Q: What is the target, and where does the binder sit on it?

A: It is a PAS domain-containing protein from Pseudomonadota. The site spans one face of a beta sheet and neighbouring helices and loops.

Q: The target sequence is: MSTASQPRGLLTHLRLRRRDAHLEGRLAAIERSQAVIEFDLDGTILDANANFLDAFGCRLEDVRGRHHRMFVDADEAAGEGYREFWRALGRGEFLSGQFRRLRPDGREVWLQATYNPLFDDAGRPVRVVKFASDITAQKQRDLDTGGQIAAIEQAMAVI

The starting binder, a 63-residue minibinder with three helices, is: DKAIEKLKKVAKKYLDKLDGETRERAMDFVQSILEEVEKNPGDPLEAQEILYMIFQSLLMQQS

Predicted starting complex, target first:
């Protein structure tokens, strides 16, 4: 019996470890770039990662158990649209878009995000996970550019 | 089983939102996740979270 059988077994382990490590490395890189927060179906905050907490300037202990509405403009949070937003998620609907949110200190945060229901084995929604990217800086530059374009168009129209 | 079928339905919904090159990369990711779930079923909710995280990242890259 040659020792070649040991290299084949070792190679199989190395391929699985490399593939597992490569996949894990790719996922970790993605996770480092994304704000993540989890809710129950009524909007109660269950968990959030460091990126989310940093974007909102808060600590997990200060937000866990509170409601998602703490980050939403008070008029919007009181509206029927906001109630339907959570009812839709509770029915298992996926919601995505750009959302204006408020930090606890009142400062604005813009998020490009998806709200994704998590389903149990029976196919029922049981939680919601939100994945988001902070686009506040890009949104601010877009608003500034839009104002400059509008001013230029107004000046051109006078001519 | 039902967990795998659910992951495939979620993946298809998001794959349809991606352009061709990004969609091709996403399909490779999805296949890798499905294979890992079959080998190590683990928490099916966690697999769904990972899939959603990948798609969000790819959507941001596309735009």
């Amino acid at each position: 019996m040659s020792t070649a059988s040991q290299p084949r077994g070792l190679l199989t382990h190395l391929r699985l470890r490399r593939r597992d490590a490569h996949l894990e490395g790719r996922l970790a890189a993605i996770e480092r770039s994304q704000a993540v927060i989890e809710f129950d179906l009524d909007g109660t905050i269950l968990d959030a990662n460091a990126n989310f907490l940093d974007a909102f300037g808060c600590r997990l202990e200060d937000v866990r158990g509170r409601h998602h509405r703490m980050f939403v403009d008070a008029d919007e949070a009181a509206g029927e649209g906001y109630r339907e937003f959570w009812r839709a998620l509770g029915r298992g609907e996926f919601l995505s878009g750009q959302f204006r949110r408020l930090r606890p200190d009142g400062r604005e945060v813009w998020l490009q995000a998806t709200y994704n229901p998590l389903f149990d084995d029976a196919g029922r929604p049981v939680r919601v996970v939100k994945f988001a990217s902070d686009i506040t800086a890009q949104k601010q530059r877009d608003l500034d550019t839009g104002g400059q374009i509008a001013a230029i168009e107004q000046a051109m129209a006078v001519i | 089983d039902k967990a795998i079928e659910k992951l495939k339905k979620v993946a298809k919904k998001y794959l349809d939102k991606l352009d061709g090159e990004t969609r091709e990369r996403a399909m490779d990711f999805v296949q890798s996740i499905l294979e890992e779930v079959e080998k190590n079923p683990g928490d099916p909710l966690e697999a769904q979270e990972i899939l959603y995280m990948i798609f969000q990242s790819l959507l941001m890259q596309q735009s």

How are changes to it judged?

A: All structures and binding effects here are computed, not measured. Each trial alters the best binder so far, called the baseline, and is compared with it.

Q: What happens on changing lysine 6 to alanine, in the first helix?

A: Predicted binding is about the same, so the baseline stays. The lysine rests against target Phe119, while alanine makes no lasting contact, suggesting that this packing matters little here.

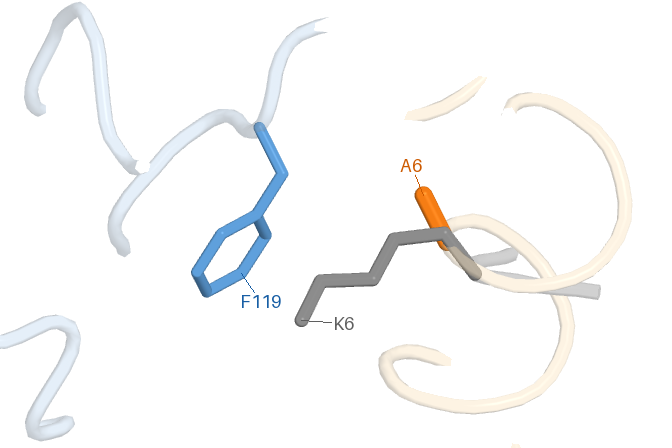
Lysine 6 to alanine beside target Phe119, with the old side chain gray, the new one orange and target residues blue. Throughout, dashed lines are the polar contacts of just the one model drawn; some don't hold up in repeat predictions, and the text doesn't count them.

Q: And lysine 2 to arginine with lysine 39 to leucine, in the first and second helices?

A: Binding is predicted to hold level, and neither is kept. Arginine brushes target Asp121, as lysine does, plus Ala122 and Gly123. Leucine only grazes target Arg17 and Arg19.

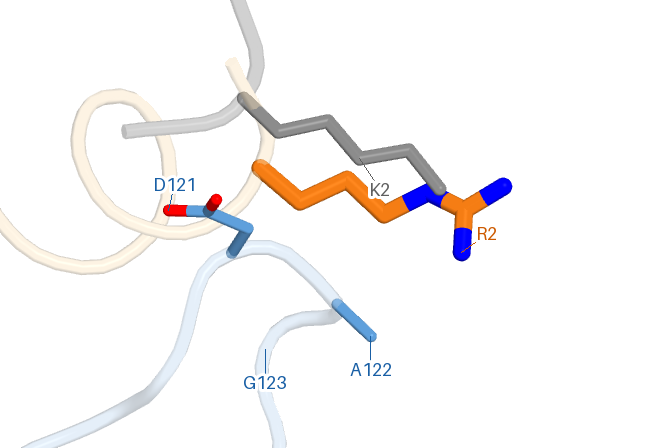
Lysine 2 to arginine near target Asp121, Ala122 and Gly123.

Q: What about leucine 45 to valine, in the third helix?

A: No real difference in binding is predicted, so leucine stays. The shorter valine loses target Val126 but keeps its hydrophobic contact with Leu118.

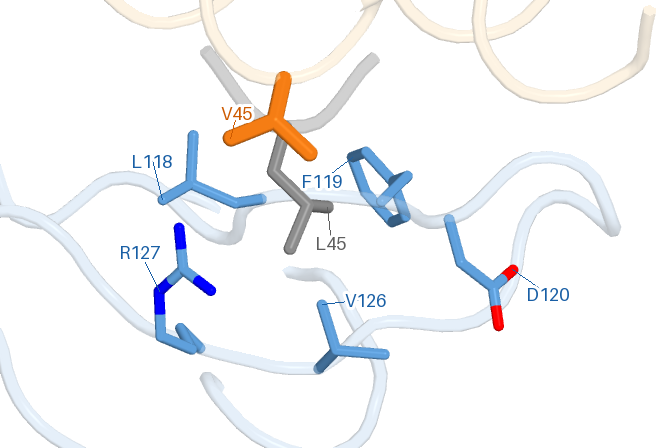
Leucine 45 to valine near target Leu118 and Val126.

Q: How does valine 37 to isoleucine fare, in the second helix?

A: It is predicted to strengthen binding and enters the baseline. Neither side chain has a steady target contact, so the effect may be indirect. Binder Glu36 leaves the like-charged target Asp20 for Leu23, and binder Gln56 gains a hydrogen bond to the target's Thr114 backbone. Two of these shifts also accompany the neutral change at position 45, so they hardly explain the gain.

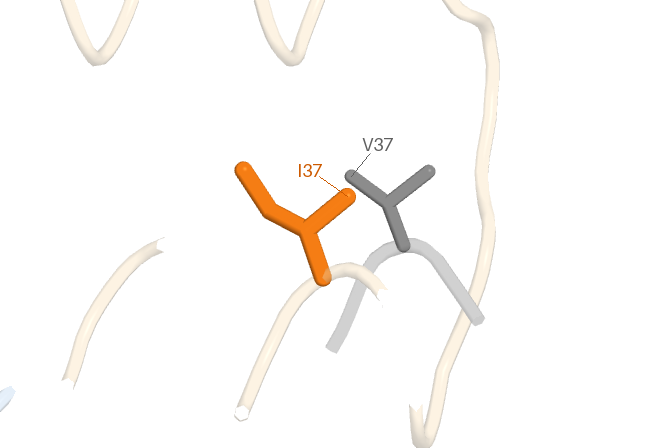
Valine 37 to isoleucine, with no target residue close enough to draw.

Q: What does tyrosine 52 to histidine do, in the third helix?

A: It is predicted to weaken binding sharply and is dropped. Tyrosine lies against target Phe94, Asn116, Leu118, Val129 and Phe131, and hydrogen-bonds to the Pro117 backbone. The smaller, more polar histidine bonds to Asn116 instead and loses Leu118 and Val129, apparently leaving this hydrophobic patch underfilled.

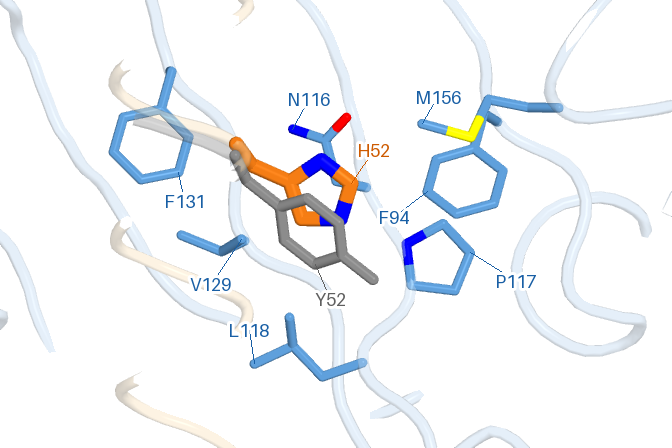
Tyrosine 52 to histidine among target Phe94, Asn116, Pro117, Leu118, Val129 and Phe131.

Q: And alanine 3 to methionine, in the first helix?

A: This is predicted to strengthen binding, so it is carried forward. Alanine has no steady partner, whereas methionine lightly reaches target Phe119, Asp120, Asp121 and Gly123. Binder Lys2 and Lys6 also settle against that loop, so the longer side chain may help seat the helix.

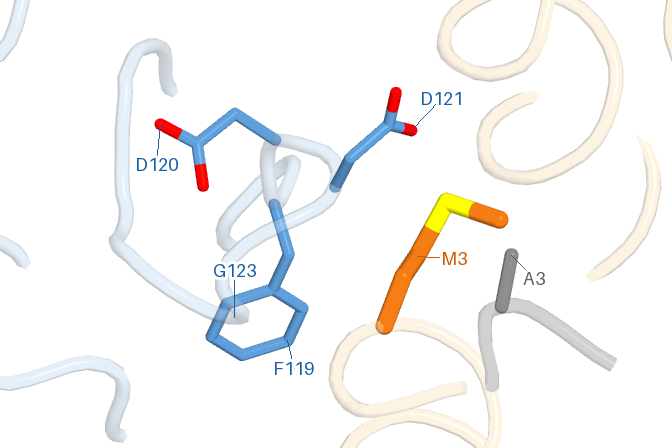
Alanine 3 to methionine near target Phe119, Asp120, Asp121 and Gly123.

Q: What about tyrosine 52 to phenylalanine?

A: The change is predicted to weaken binding, and tyrosine stays. The ring still meets target Asn116, Leu118 and Phe131, but without a hydroxyl it cannot bond to the Pro117 backbone. That bond probably helps anchor the binder.

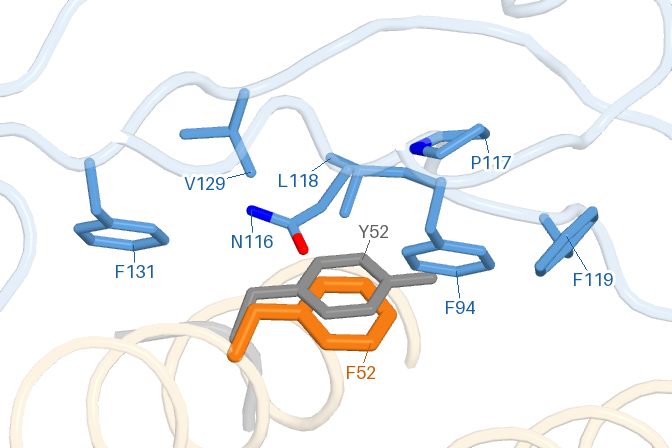
Tyrosine 52 to phenylalanine near target Asn116, Pro117, Leu118 and Phe131.

Q: How about glutamate 49 to valine with methionine 53 to serine, both in the third helix?

A: The pair is predicted to weaken binding and is set aside. Valine keeps target Leu118, adds Leu14 and removes a negative charge near Glu38. Serine gives up methionine's contacts with target Leu27 and Glu31, though its backbone bonds to Gln34. The binder shifts, and either change could be responsible.

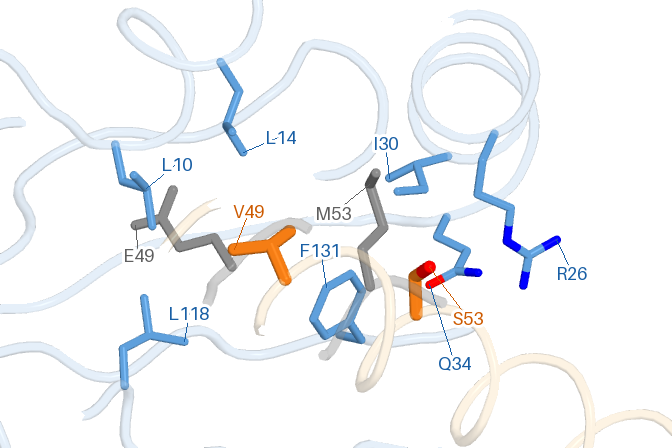
Glutamate 49 to valine and methionine 53 to serine near target Leu14, Ile30, Gln34, Leu118 and Phe131.

Q: And glutamate 36 to glutamine, in the second helix, with tyrosine 52 to phenylalanine?

A: Together they are predicted to weaken binding greatly, and neither is kept. The bond to target Pro117 disappears again, and the binder moves. Glutamine seems to add to the loss, though merely brushing target His13, where glutamate has no steady contact, does not explain why.

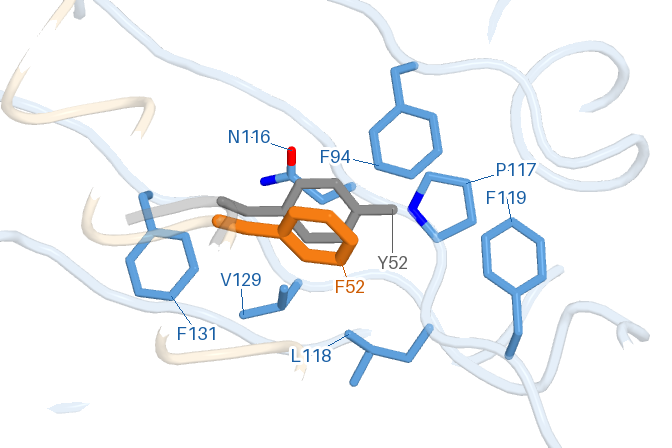
Tyrosine 52 to phenylalanine beside target Phe94, Pro117, Leu118 and Phe131.

Q: What of tyrosine 52 to phenylalanine, methionine 53 to glycine and methionine 60 to isoleucine, all in the third helix?

A: Weaker binding is predicted, leaving the baseline in place. Besides the lost hydroxyl, glycine only skims target Ile30 and Phe131, and isoleucine loosens methionine's hold on Gln112 and Ser133. Phenylalanine is unfavorable even alone, so the cost of the others is unclear.

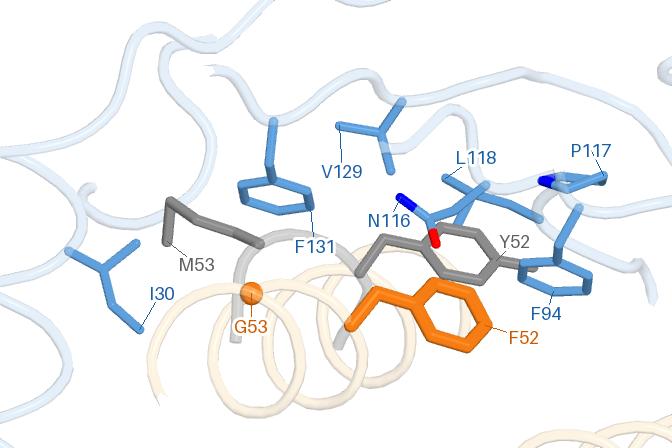
Tyrosine 52 to phenylalanine and methionine 53 to glycine near target Ile30, Pro117 and Phe131.

Q: What follows from glutamine 56 to asparagine, in the third helix?

A: It is predicted to weaken binding markedly and is discarded. Glutamine bonds to the backbone of target Gln112 and Thr114 and lies against Ala113 and Phe131. Asparagine bonds to target Gln34 and Thr114 but loses the backbone bonds and Ala113. It is probably too short to cover this stretch of sheet.

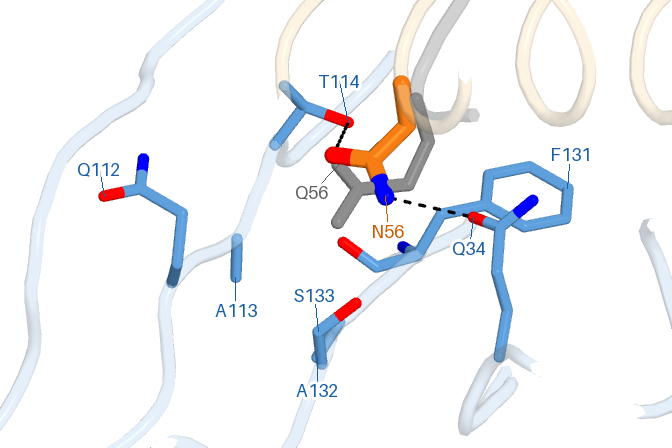
Glutamine 56 to asparagine near target Gln34, Gln112, Ala113, Thr114 and Phe131.

Q: And valine 10 to isoleucine, in the first helix, with tyrosine 52 to asparagine?

A: This trial is predicted to weaken binding substantially, so both are dropped. The binder shifts, and isoleucine loses valine's contacts with target Phe94 and Phe119. Asparagine retains only target Asn116 and Phe131. That fits the other substitutions at position 52, though isoleucine may contribute.

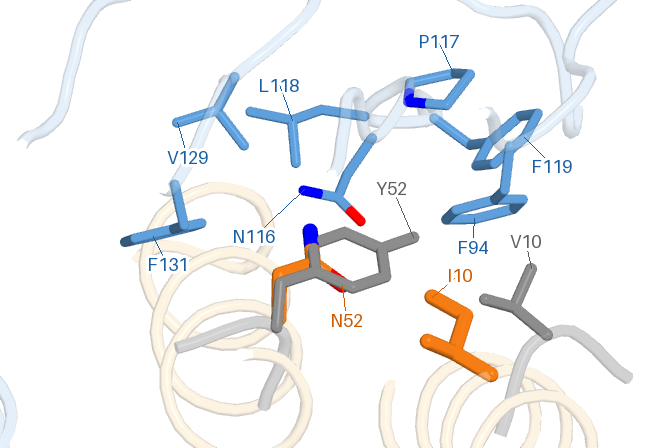
Tyrosine 52 to asparagine and valine 10 to isoleucine near target Phe94, Asn116, Phe119 and Phe131.

Q: What about isoleucine 50 to valine with glutamine 56 to tryptophan, both in the third helix?

A: They are predicted to weaken binding and are not adopted. Tryptophan spreads over target Gln112 to Thr114 and Phe131 to Ser133 and bonds to Gln34, but glutamine's backbone bonds are gone. Valine trades target Leu27 for His13 and Leu16 as the binder repositions. The bulky ring may fit awkwardly, though its effect is not isolated.

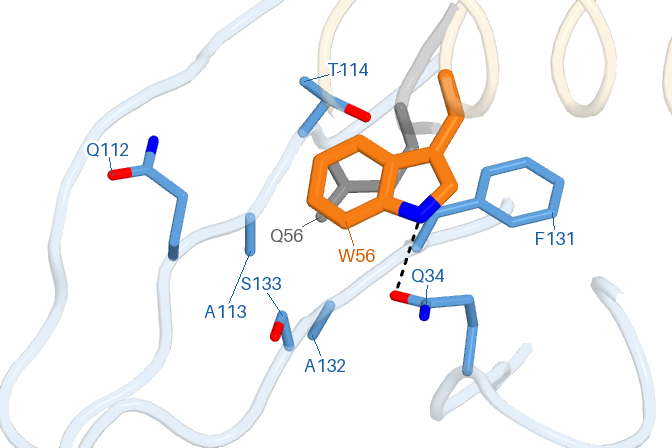
Glutamine 56 to tryptophan near target Gln34, Gln112, Thr114, Phe131 and Ser133.

Q: How does glutamate 49 to valine do alone?

A: It is predicted to weaken binding severely, so glutamate stays. Valine touches target Leu10 and Leu118 and removes the likely repulsion with Glu38, which looks helpful. But the binder moves, and its Lys13 and Tyr14 lose target Phe94, which may outweigh the local benefit.

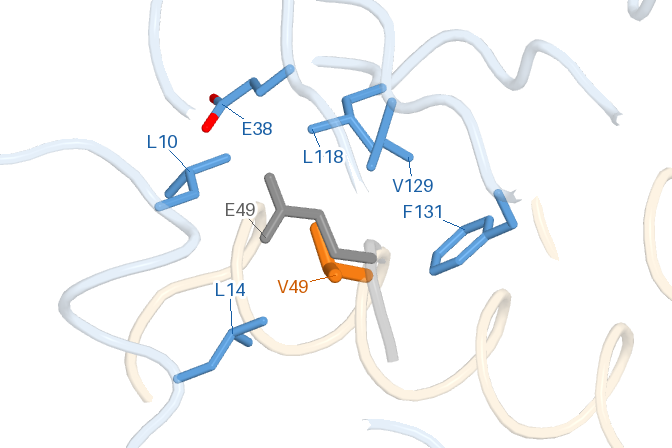
Glutamate 49 to valine near target Leu10, Glu38 and Leu118.

Q: And methionine 53 to tyrosine?

A: Much weaker binding is predicted, and methionine remains. Tyrosine bonds to target Glu31 but loses Ile30, and in the shifted complex binder Ile54 leaves target Leu27. A rigid ring probably fits between the target's helix and sheet less well than a flexible chain.

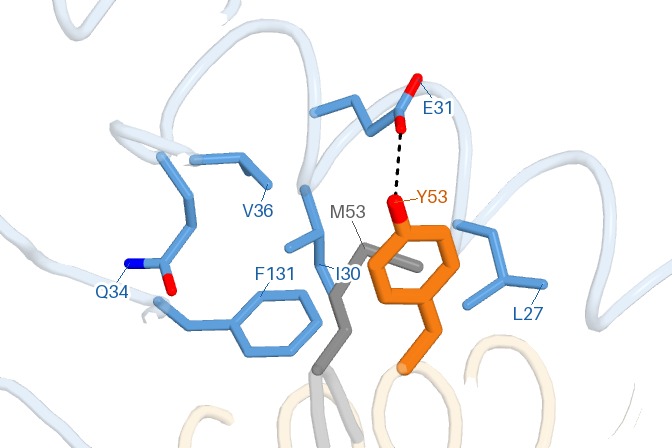
Methionine 53 to tyrosine near target Leu27, Ile30, Glu31 and Phe131.

Q: What about proline 44 to serine with glutamine 56 to phenylalanine, both in the third helix?

A: The combination is predicted to strengthen binding and becomes the baseline. Serine loses proline's faint contact with target Asp121, and the binder shifts. Phenylalanine covers target Gln34, Gln112 to Thr114 and Phe131 to Ser133, replacing hydrogen bonds with broad packing. Tryptophan covers the same residues, so ring size or the accompanying changes may make the difference.

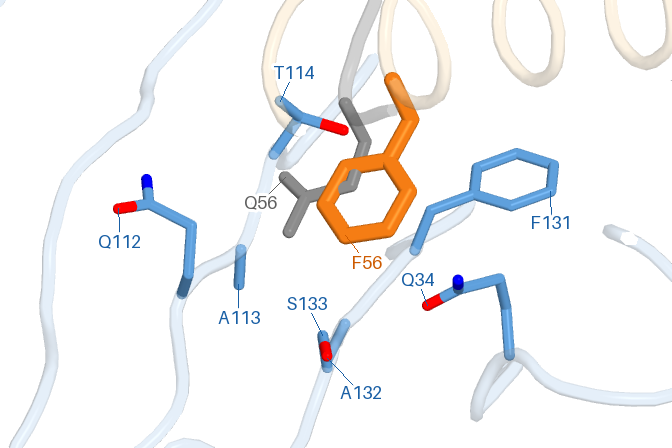
Glutamine 56 to phenylalanine near target Gln34, Gln112, Thr114, Phe131 and Ser133.

Q: And tyrosine 52 to phenylalanine, methionine 53 to asparagine and leucine 59 to aspartate, along that helix?

A: These are predicted to weaken binding, and none is retained. Phenylalanine loses the bond to target Pro117, asparagine loses Leu27 and Glu31, and aspartate gives up leucine's contact with Gln112. Each loss could play a part.

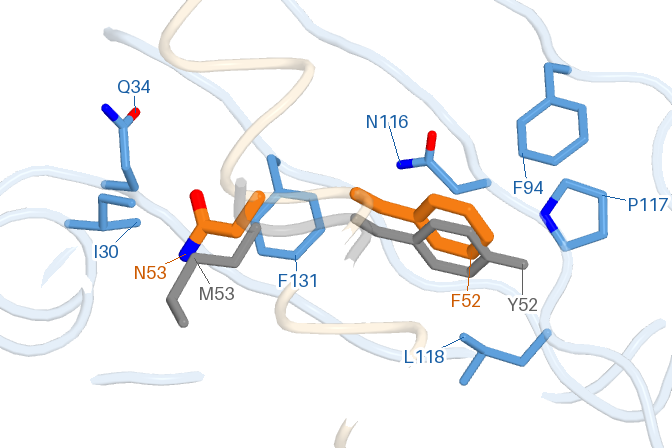
Tyrosine 52 to phenylalanine and methionine 53 to asparagine near target Ile30, Pro117 and Phe131.

Q: What does lysine 17 to leucine do, in the first helix?

A: Predicted binding is essentially unchanged, so lysine stays. Leucine meets target Phe94, which lysine does not steadily reach in this baseline. However, the binder shifts and its Phe29 leaves target Leu23 and Leu27, perhaps cancelling any gain.

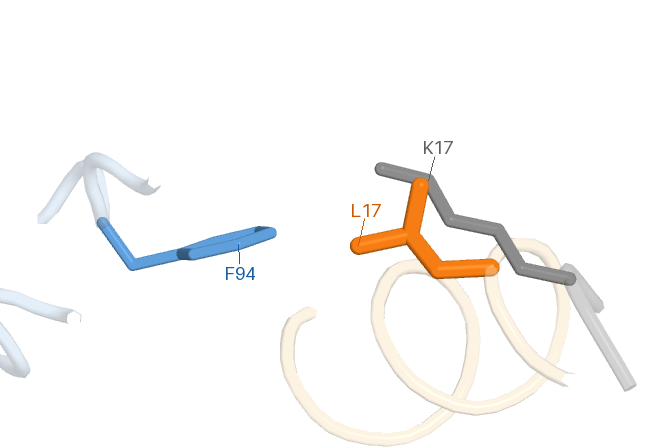
Lysine 17 to leucine beside target Phe94, with the old binder overlaid on the new pose.

Q: How about leucine 34 to valine, in the second helix, with glutamate 49 to valine and isoleucine 50 to valine?

A: The set is predicted to strengthen binding, and all are kept. Binder position 34 has no steady target contact either way. Val49 keeps target Leu118 without a charge near Glu38, while Val50 keeps target Leu27 and exchanges Leu10 for Leu14. The binder shifts, and its Lys6 bonds to the target's Gly123 backbone. Val49 alone is unfavorable in an earlier baseline, so its effect seems to depend on its surroundings.

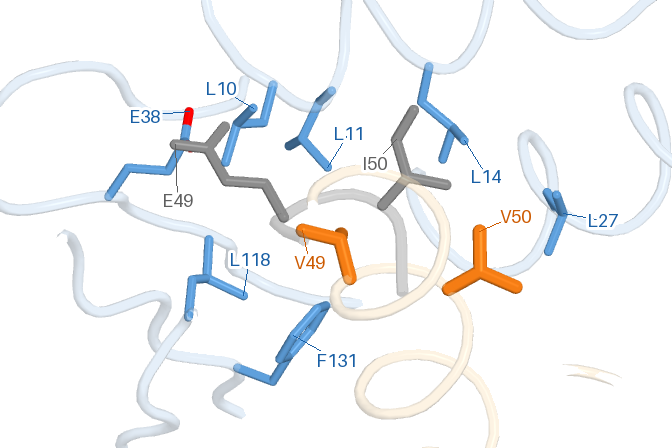
Glutamate 49 to valine and isoleucine 50 to valine near target Leu10, Leu14, Leu27, Glu38 and Leu118.

Q: Which design is best overall?

A: That one, which is predicted to bind far more strongly than the start, with a confidently modelled interface. It carries Met3, Val34, Ile37, Ser44, Val49, Val50 and Phe56.

Its sequence is: DKMIEKLKKVAKKYLDKLDGETRERAMDFVQSIVEEIEKNPGDSLEAQVVLYMIFFSLLMQQS

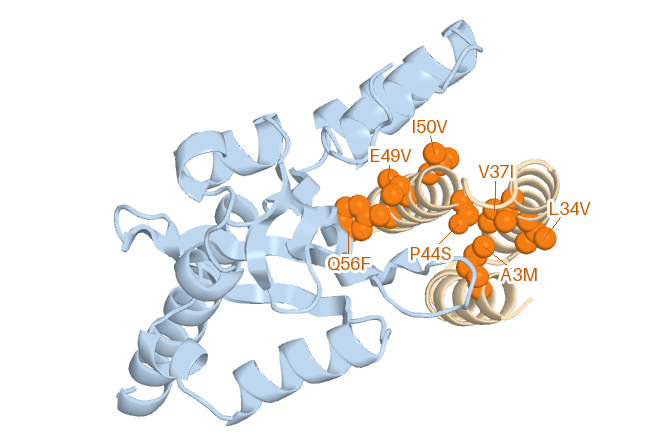
The whole final complex, with the target pale blue, the binder pale orange and side chains that differ from the start as orange spheres.

Q: What does this target want from a binder?

A: The predictions favor an interface centered on the binder's third helix. Position 52 suits tyrosine, with its ring against target Leu118 and Phe131 and its hydroxyl bonded to the Pro117 backbone. Position 53 suits flexible, hydrophobic methionine against target Leu27, Ile30 and Phe131. Position 56 seems to need enough reach to cover the sheet, with phenylalanine favored in the company of Ser44.

On the binder's first helix, Met3 is favored beside the target's Asp121 loop, while Val10, Lys13 and Tyr14 rest on target Phe94. The valines at binder positions 34, 49 and 50 are supported only as a group.

The predictions argue against replacing binder Tyr52, putting tyrosine at 53, shortening 56 to asparagine or introducing Val49 alone. Small or polar residues at 53 and tryptophan at 56 also look unpromising, though they appear only alongside other changes.